Interviewer: What chemical problem does this site pose?

Designer: The target is 8-oxo-dGTP diphosphatase, an enzyme that clears oxidised nucleotides. The chosen surface mixes several positively charged lysines with a greasy patch and polar loops, so a binder must satisfy charge and bury hydrophobic surface side by side. Nobody has measured binding here: the structures and effects we discuss all come from a structure prediction model.

Interviewer: Here are the sequences, numbered straight along each chain, not by an antibody scheme.
Target: MIRNVAIIILYDNKKRILLQHRKEDAERLPGYWGFFGGGIDEGETPEEAVRRETKEELNYELGNPKLIMVQEFKGKHHDGTKYVFVEKYNPSKKLKLCEGQGMKWVLLNETKLLKIVDHDIEVLGYIKDKF
Starting antibody Fv, HC then LC: VH: QVQLQQSGAELVKPGASVKISCKASGYTFPVYEINWVKQRPGKGLEWIGQIEFLNGKANYNGKFKGKATLTADKSSSTAYMQFSSLTSEDSAVYFCARERIFEPDVMTYWGQGTTLTVSS VL: DIQMTQTTSSLSASLGDRVSISCRASQDIFDDLNWYQQKPDGTVKLLIHYSDNLQSGVPSRFSGSGFGTDYSLTITNLEQEDIATYFCQQSVGDARTFGAGTKLEIK

Here is the predicted structure of the unmutated complex.
């Protein structure tokens, strides 16, 4: 079974990244943190998927998301490919969280204090020396 | 040290095509992009566009869509800019410049410039 | 598109002087403004990023300031090597636009 995903790293001029925070009373993975994004639909490119997911989750129109990492993985339920995009947050646009989960701008070194979903720990490791 | 070495000056006729190169060397940055900038004599700087090395995606200033084509060869760390249907208005110095991803979108390293002269 | 305006195209000053070069954006650019120096031989280098952050290796006599739509580059204790053209540039979002430049000449 193949499952491909696209995630977005929005960052700001203070070198913070935007993470999704699951509420402490969430049904699954309460209190965990991770990137916004989701599955790539049939017939979608990875960029189309990340644009759709970012609009759905944050009501935010990506301008020119840049692919920085393509990671193949073998998971418990699925093998697949993770496409990791970055974009500098445009402060003339507002973010609106459209899911019942929280969001927070965090410094990269603050992420070591957070419960991060397993799939995104590897992404954080890949970007740690790029800031 | 990161260096951007551009191909040499070009003298071409109107209607011709030209391809200018920009080779990055020195410290390797994992993922980066190259910007291209035009400067006509006595004029300011105009951003043409940028090319991403990982996926070959280009983003253009609307003024240059259809005029310039940006490509990259990640194995050689070389970016290319190709013009077609050249006119005298394309005579300029062309710079490549490198941004680091996660830098605040600044063109930190610049090539030496490539002079293009379009003359009948 | 965000337009960047440098109303002074040419500026003449003496060695040791203090000068300021102005740059105005057509809308708020949220401090996302860079300053570049182009020497007479054509070489270009970054001086200032994010309005007031001095790039490594740039002399401390250079500084930037500004807010909203109005920004400036200040050079103190002018030296002969400061003969150049200075460009501001914004990069809010994906757009990159430059001012027309200010040529600094030393008497």
């Amino acid at each position: 079974m193949i499952r491909n995903v696209a995630i977005i790293i929005l960052y700001d001029n203070k070198k913070r990244i935007l993470l999704q925070h699951r509420k402490e009373d969430a049904e699954r993975l309460p209190g965990y943190w991770g990137f916004f994004g989701g599955g790539i639909d049939e017939g979608e490119t990875p960029e189309e998927a990340v644009r759709r997911e970012t609009k759905e989750e944050l009501n935010y129109e990506l301008g020119n998301p840049k692919l920085i990492m393509v990671q193949e993985f073998k998971g418990k339920h699925h093998d697949g490919t993770k496409y990791v995009f970055v974009e500098k947050y445009n402060p003339s646009k507002k973010l609106k969280l459209c899911e019942g989960q929280g969001m927070k701008w965090v410094l990269l070194n603050e992420t070591k204090l957070l419960k991060i979903v397993d799939h995104d720990i590897e992404v954080l490791g890949y970007i740690k020396d790029k800031f | 040290q990161v260096q951007l070495q551009q191909s040499g000056a070009e003298l071409v006729k109107p209607g011709a095509s030209v391809k200018i190169s920009c080779k990055a060397s020195g410290y390797t940055f994992p993922v980066y992009e190259i910007n291209w900038v035009k400067q006509r004599p006595g004029k300011g700087l105009e951003w043409i566009g940028q090319i991403e090395f990982l996926n070959g995606k280009a983003n253009y200033n609307g003024k240059f869509k259809g005029k310039a084509t940006l490509t990259a060869d990640k194995s050689s760390s070389t970016a290319y800019m190709q013009f077609s249907s050249l006119t005298s208005e394309d005579s300029a110095v062309y710079f490549c410049a490198r941004e680091r991803i996660f830098e605040p979108d600044v063109m930190t390293y610049w090539g030496q410039g490539t002079t293009l002269t379009v003359s009948s | 598109d965000i337009q960047m305006t440098q109303t002074t195209s040419s500026l003449s000053a003496s060695l040791g002087d203090r000068v300021s070069i102005s740059c105005r954006a057509s809308q708020d650019i949220f401090d996302d403004l860079n300053w570049y120096q182009q020497k007479p031989d054509g070489t270009v280098k970054l001086l200032i990023h994010y309005s007031d952050n001095l790039q490594s290796g740039v002399p401390s006599r250079f500084s930037g300031s500004g807010f909203g739509t109005d920004y400036s580059l200040t050079i103190t204790n002018l030296e002969q090597e400061d003969i150049a053209t200075y460009f501001c540039q914004q990069s809010v979002g994906d757009a990159r636009t430059f001012g027309a430049g200010t040529k600094l000449e030393i008497k």
The starting design is the first current lead. What does LC p.Tyr50Asp/p.Gly93Asp/p.Asp94Lys do?

Designer: The predicted effect is strongly negative, so the lead stays. In the lead, LC Tyr50 rests against target Asn13, LC Gly93 lies near Asn90, and LC Asp94 sits against Gly63 and Asn64, its side chain hydrogen-bonding to the Asn64 backbone. The variant has no reliable placement, so its new contacts can't be read. Putting a lysine on a lysine-rich surface may contribute, but the three substitutions can't be separated.

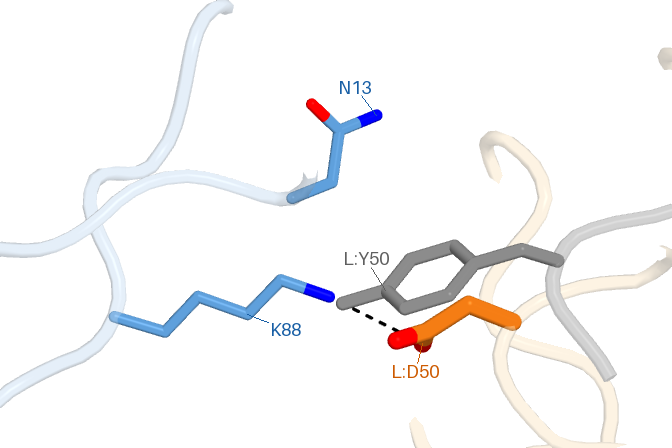
LC p.Tyr50Asp near target Asn13 and Lys88, with the old side chain gray, the new one orange and target residues blue. In every panel, a dashed line is a polar contact in that particular model; the description keeps to bonds found in a majority of the models.

Interviewer: Next, LC p.Asp32Gln alone?

Designer: Strongly negative again, by prediction, and the lead is unchanged. LC Asp32 forms a salt bridge with target Lys88. Glutamine is similar in shape but neutral, so it cannot replace that charge pairing, which is the likely reason. The model finds no dependable pose for this variant.

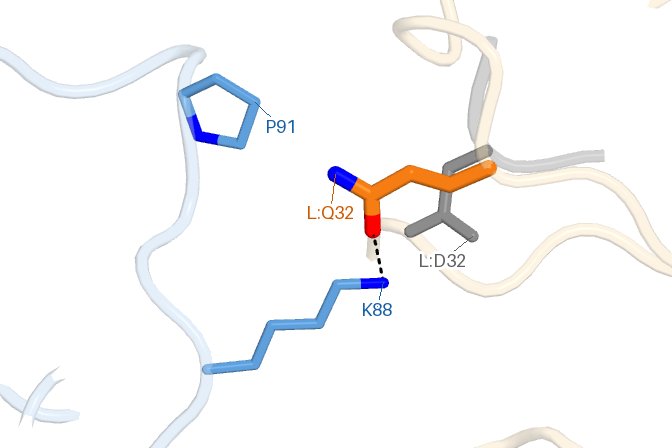
LC p.Asp32Gln, shown with target Lys88 and Pro91.

Interviewer: And HC p.Pro104Glu?

Designer: Here the predicted effect is strongly positive, and HC Glu104 becomes part of the current lead. Pro104 only grazes target Lys88; Glu104 lies lightly against Lys15 instead. A negative charge near a lysine is plausibly welcome, though no salt bridge is modelled. Elsewhere, HC Phe29 gains contact with Tyr126 and Lys130, while HC Glu99 loses its salt bridge with Lys66. These contacts don't fully account for so large a gain.

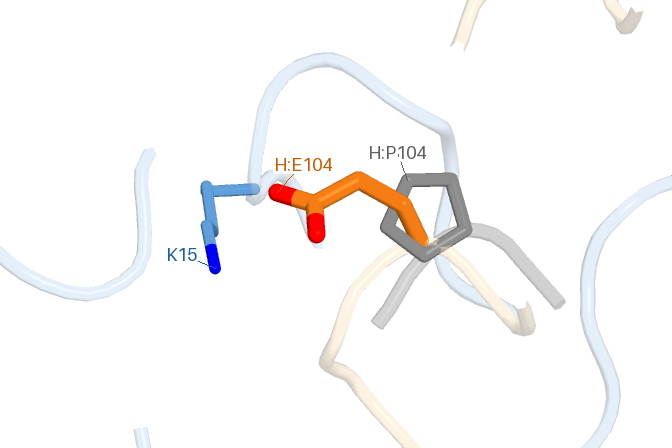
HC p.Pro104Glu beside target Lys15.

Interviewer: With Glu104 in place, what about HC p.Glu33Pro?

Designer: The predicted effect is negative, and Glu33 stays. It both touches target Lys66 and forms a salt bridge with it. Proline keeps the touch but has no charge to offer. HC Glu99 picks up a salt bridge with Lys66 in this variant, yet that doesn't restore the lead's standing. HC Asp105 also loses its contacts with Tyr11. Losing the charge at position 33 is the simplest inference.

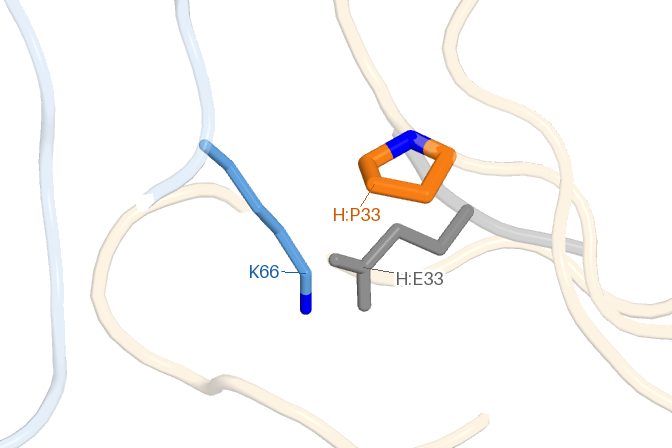
HC p.Glu33Pro at target Lys66.

Interviewer: Consider HC p.Asn55His/p.Phe102Ile with LC p.Asp94Glu.

Designer: Strongly negative, the model predicts, so none of the three is kept. In the lead, HC Asn55 lies against target Leu67, and LC Asp94 holds the Gly63–Asn64 loop. HC Phe102 fills a greasy patch made by Tyr11, Val86, Ile127 and Phe131. The variant's pose is too uncertain to show what replaces these contacts, and the blame can't be divided.

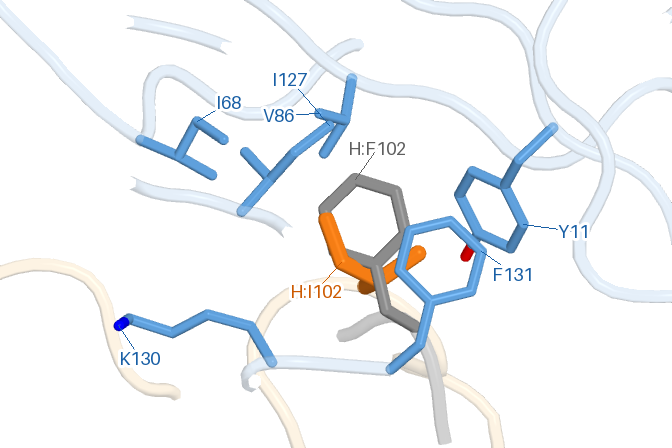
HC p.Phe102Ile, with target Tyr11, Ile68, Val86, Ile127, Lys130 and Phe131.

Interviewer: LC p.Gly93Gln is a single substitution. Its effect?

Designer: A strongly negative one, in the prediction; glycine remains. LC Gly93 makes only slight contact with target Asn90, and glutamine finds no lasting partner. Farther off, HC Val31 loses Ile68 and HC Lys57 loses its hydrogen bond to the Pro65 backbone, while HC Leu54 gains Leu67. Perhaps the bulkier side chain fits poorly, but the contacts don't explain the size of the drop.

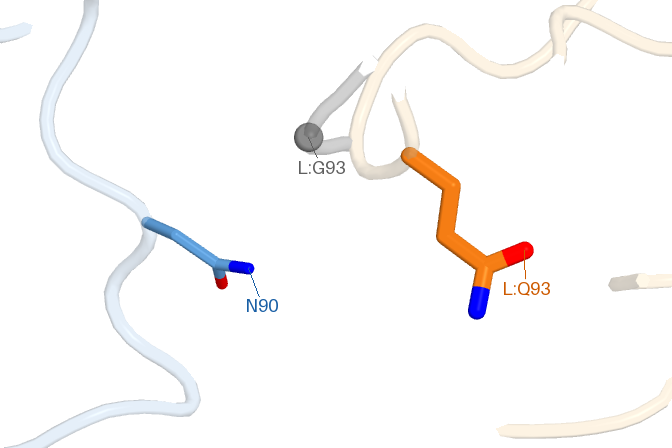
LC p.Gly93Gln near target Asn90.

Interviewer: Now HC p.Val31Ala/p.Ile101Met/p.Phe102Gly.

Designer: The predicted effect is negative, and the lead stands. Ala31 loses Val31's contact with target Ile68. Met101 keeps Ile101's contact with Lys66 and adds Ile68. Gly102 retains only faint contact with Tyr11 and Phe131, where phenylalanine also covers Val86 and Ile127. Removing that aromatic side chain probably hurts, though the variant doesn't isolate it.

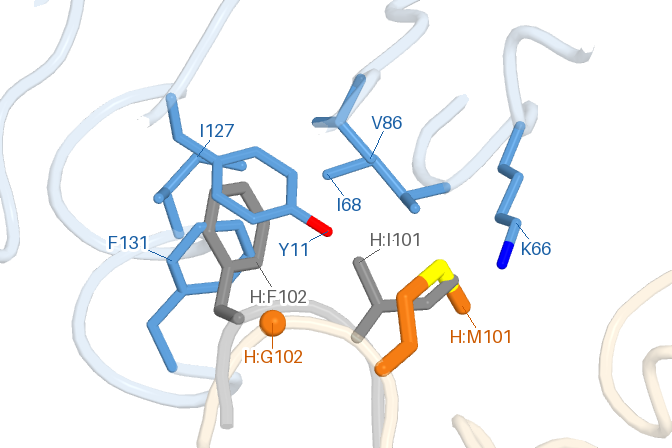
HC p.Ile101Met and p.Phe102Gly among target Tyr11, Lys66, Ile68, Val86, Ile127 and Phe131.

Interviewer: LC p.Val92Leu is a small change. How does it fare?

Designer: It has a positive predicted effect, so LC Leu92 joins HC Glu104 in the current lead. Valine just reaches target Asn90; leucine settles firmly against it. The longer side chain likely offers more contact surface. LC Arg96 also no longer sits close to Lys66, another positive charge.

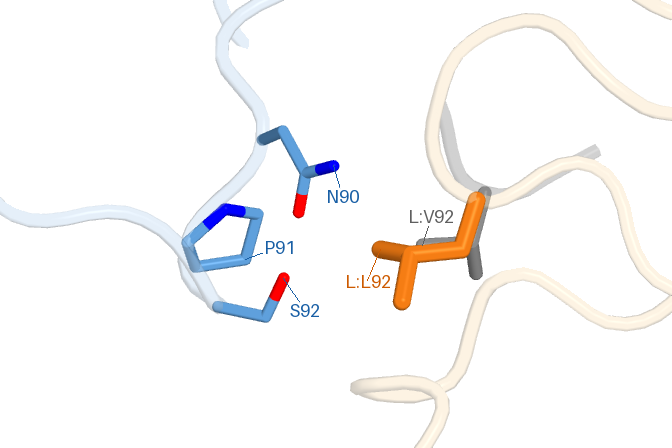
LC p.Val92Leu, drawn with target Asn90, Pro91 and Ser92.

Interviewer: Then HC p.Arg100Tyr/p.Ile101Leu with LC p.Tyr50Asp?

Designer: The model predicts a strongly negative effect, and nothing is carried forward. LC Asp50 does form a salt bridge with target Lys88, but gives up tyrosine's contact with Asn13. HC Leu101 trades Lys66 for Ile68 and Val86, and HC Tyr100 loses a slight contact with Lys130. The LC Ser91 backbone hydrogen bond to Lys88 disappears too. One added salt bridge evidently isn't enough, but the contacts don't identify the culprit.

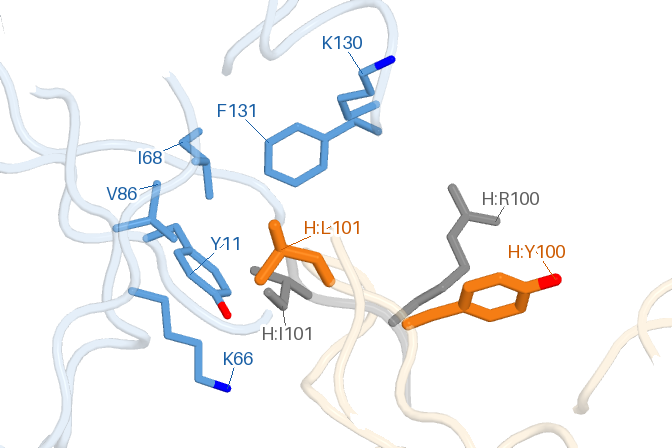
HC p.Arg100Tyr and p.Ile101Leu near target Tyr11, Lys66, Ile68, Val86, Lys130 and Phe131.

Interviewer: What of HC p.Phe102Leu/p.Asp105Glu with LC p.Leu92Phe?

Designer: Another strongly negative predicted effect; the lead holds. HC Leu102 still meets target Tyr11, Ile127 and Phe131 but loses Ile17, Leu108 and a backbone hydrogen bond to Tyr11. HC Glu105 keeps its hydrogen bond to Tyr11 and its contact with Lys88, but no longer lies against Tyr11. LC Phe92 still contacts Asn90. Reduced burial is a possible reason, but the substitutions remain tangled.

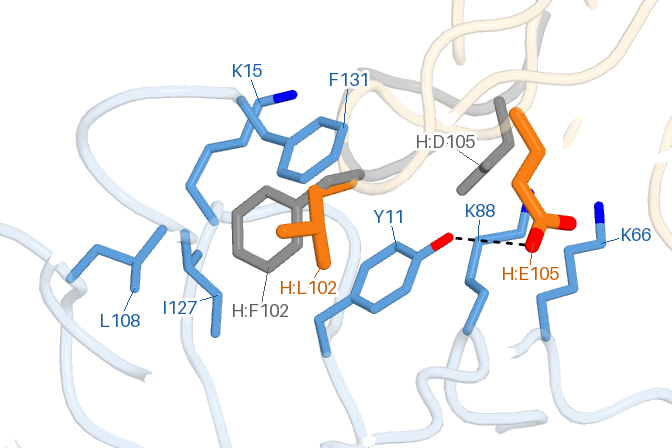
HC p.Phe102Leu and p.Asp105Glu with target Tyr11, Lys15, Lys66, Lys88, Leu108, Ile127 and Phe131.

Interviewer: And HC p.Asn59Lys/p.Ile101Glu with LC p.Phe30Met?

Designer: Strongly negative in prediction, so the lead is untouched. There, HC Asn59 lies near target Asn64, HC Ile101 against Lys66, and LC Phe30 against Pro91 and Ser92. The variant can't be placed with confidence. Adding a lysine to this positive surface may be unhelpful, but no single substitution can be blamed.

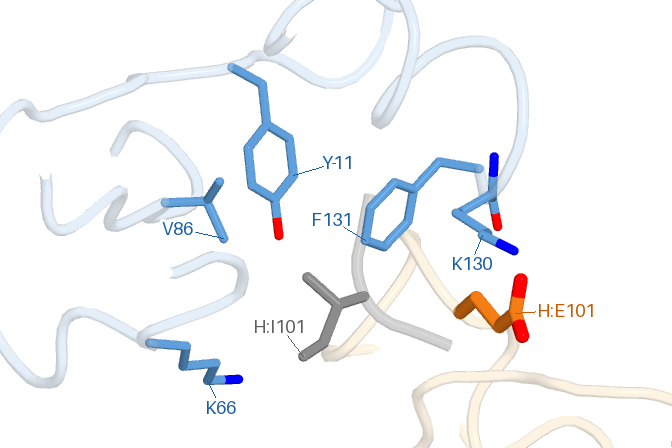
HC p.Ile101Glu laid onto the earlier design's pose, with target Tyr11, Lys66, Val86, Lys130 and Phe131.

Interviewer: HC p.Phe102Leu returns, this time alone. What changes?

Designer: Almost nothing: the predicted effect is neutral, and the lead keeps phenylalanine. Leucine still contacts target Tyr11, Val86 and Phe131, though it loses Ile17, Leu108, Ile127 and the backbone hydrogen bond to Tyr11. It presumably remains greasy enough for this patch. So Phe102Leu by itself doesn't account for the earlier triple variant's fall.

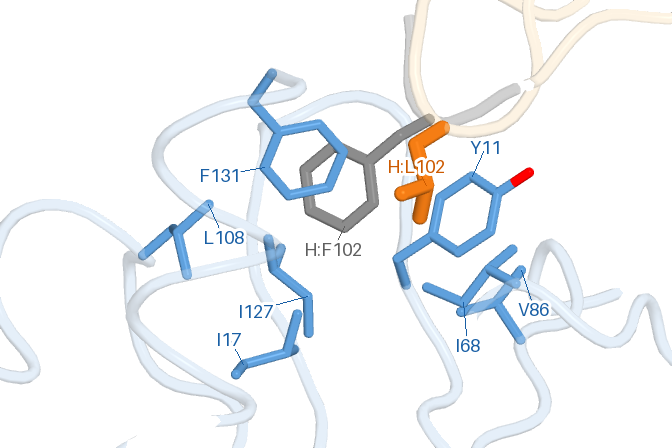
HC p.Phe102Leu among target Tyr11, Ile17, Ile68, Val86, Leu108, Ile127 and Phe131.

Interviewer: Try HC p.Val31Asp alone.

Designer: The predicted effect is negative, and valine stays. Asp31 gains a salt bridge with target Lys130 but gives up Val31's contacts with Ile68 and Phe131. Two light-chain hydrogen bonds also vanish: Ser91 to Lys88, and Asp94 to the Asn64 backbone. The new charge pair apparently doesn't repay those losses.

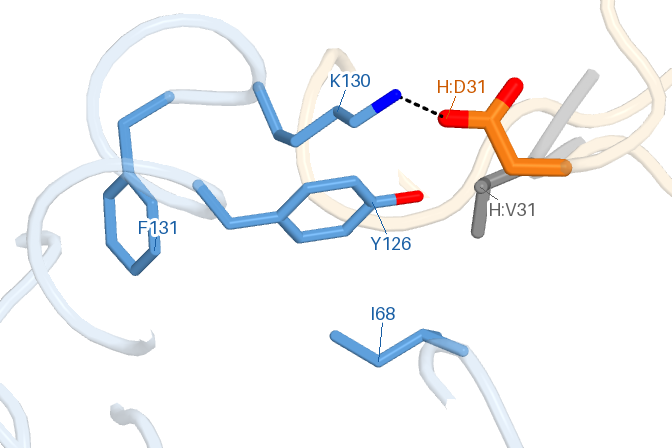
HC p.Val31Asp with target Ile68, Tyr126, Lys130 and Phe131.

Interviewer: And the same substitution in company, HC p.Val31Asp/p.Arg100Lys/p.Glu103Gly?

Designer: Now the predicted effect is positive, and all three enter the lead. Asp31 again pairs with target Lys130. Lys100 stays in light contact with Lys130 and adds Phe131. Glu103 only skims Tyr11, Lys15 and Phe131, whereas Gly103 makes a backbone hydrogen bond to Tyr11. Since Asp31 alone is negative, the gain depends on its companions, but neither is tested separately. Small, flexible glycine may help the backbone approach.

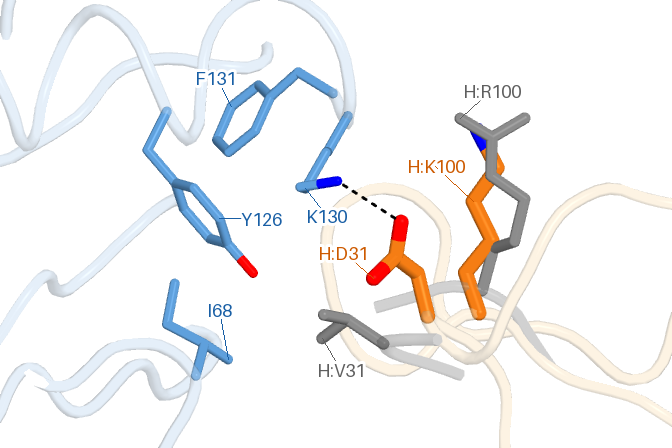
HC p.Val31Asp and p.Arg100Lys near target Ile68, Tyr126, Lys130 and Phe131.

Interviewer: Where does that leave the design?

Designer: This last lead is the overall best, with a strongly positive predicted effect relative to the start. It combines HC p.Val31Asp/p.Arg100Lys/p.Glu103Gly/p.Pro104Glu with LC p.Val92Leu.
Final design, HC then LC: VH: QVQLQQSGAELVKPGASVKISCKASGYTFPDYEINWVKQRPGKGLEWIGQIEFLNGKANYNGKFKGKATLTADKSSSTAYMQFSSLTSEDSAVYFCAREKIFGEDVMTYWGQGTTLTVSS VL: DIQMTQTTSSLSASLGDRVSISCRASQDIFDDLNWYQQKPDGTVKLLIHYSDNLQSGVPSRFSGSGFGTDYSLTITNLEQEDIATYFCQQSLGDARTFGAGTKLEIK

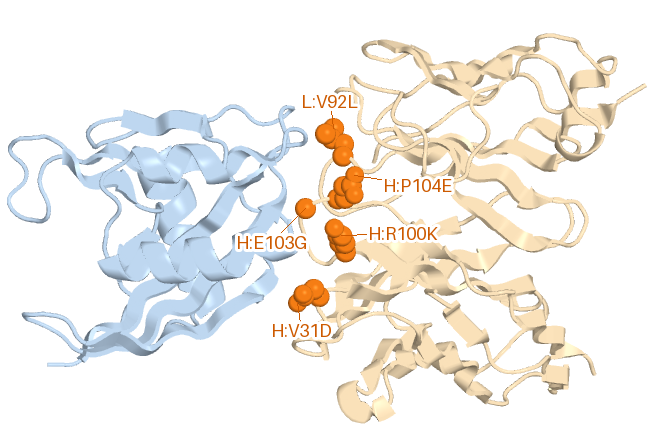
The whole final complex, target pale blue and binder pale orange, with side chains that differ from the start as orange spheres.

Interviewer: So what does this target want from a binder?

Designer: The predictions favor acids facing its lysines: HC Glu33 at Lys66, LC Asp32 at Lys88, and HC Glu104 near Lys15. HC Asp31 can pair with Lys130, but is favored only alongside Lys100 and Gly103. HC Lys57 is the reverse case, a positive charge matched to target Glu47.

At HC 102, they favor a sizeable hydrophobic side chain for the patch around Tyr11 and Phe131. Phenylalanine and leucine score alike alone; glycine appears only in a negative combination. LC 92 favors leucine over valine against Asn90, while phenylalanine there is untested alone. LC 93 favors glycine over glutamine.

Avoid neutralizing the acids at HC 33 and LC 32. Be wary of replacing LC Tyr50 or Asp94, or adding lysine at HC 59, though those warnings come only from combined substitutions. And don't count salt bridges alone: a new one can cost more than it brings.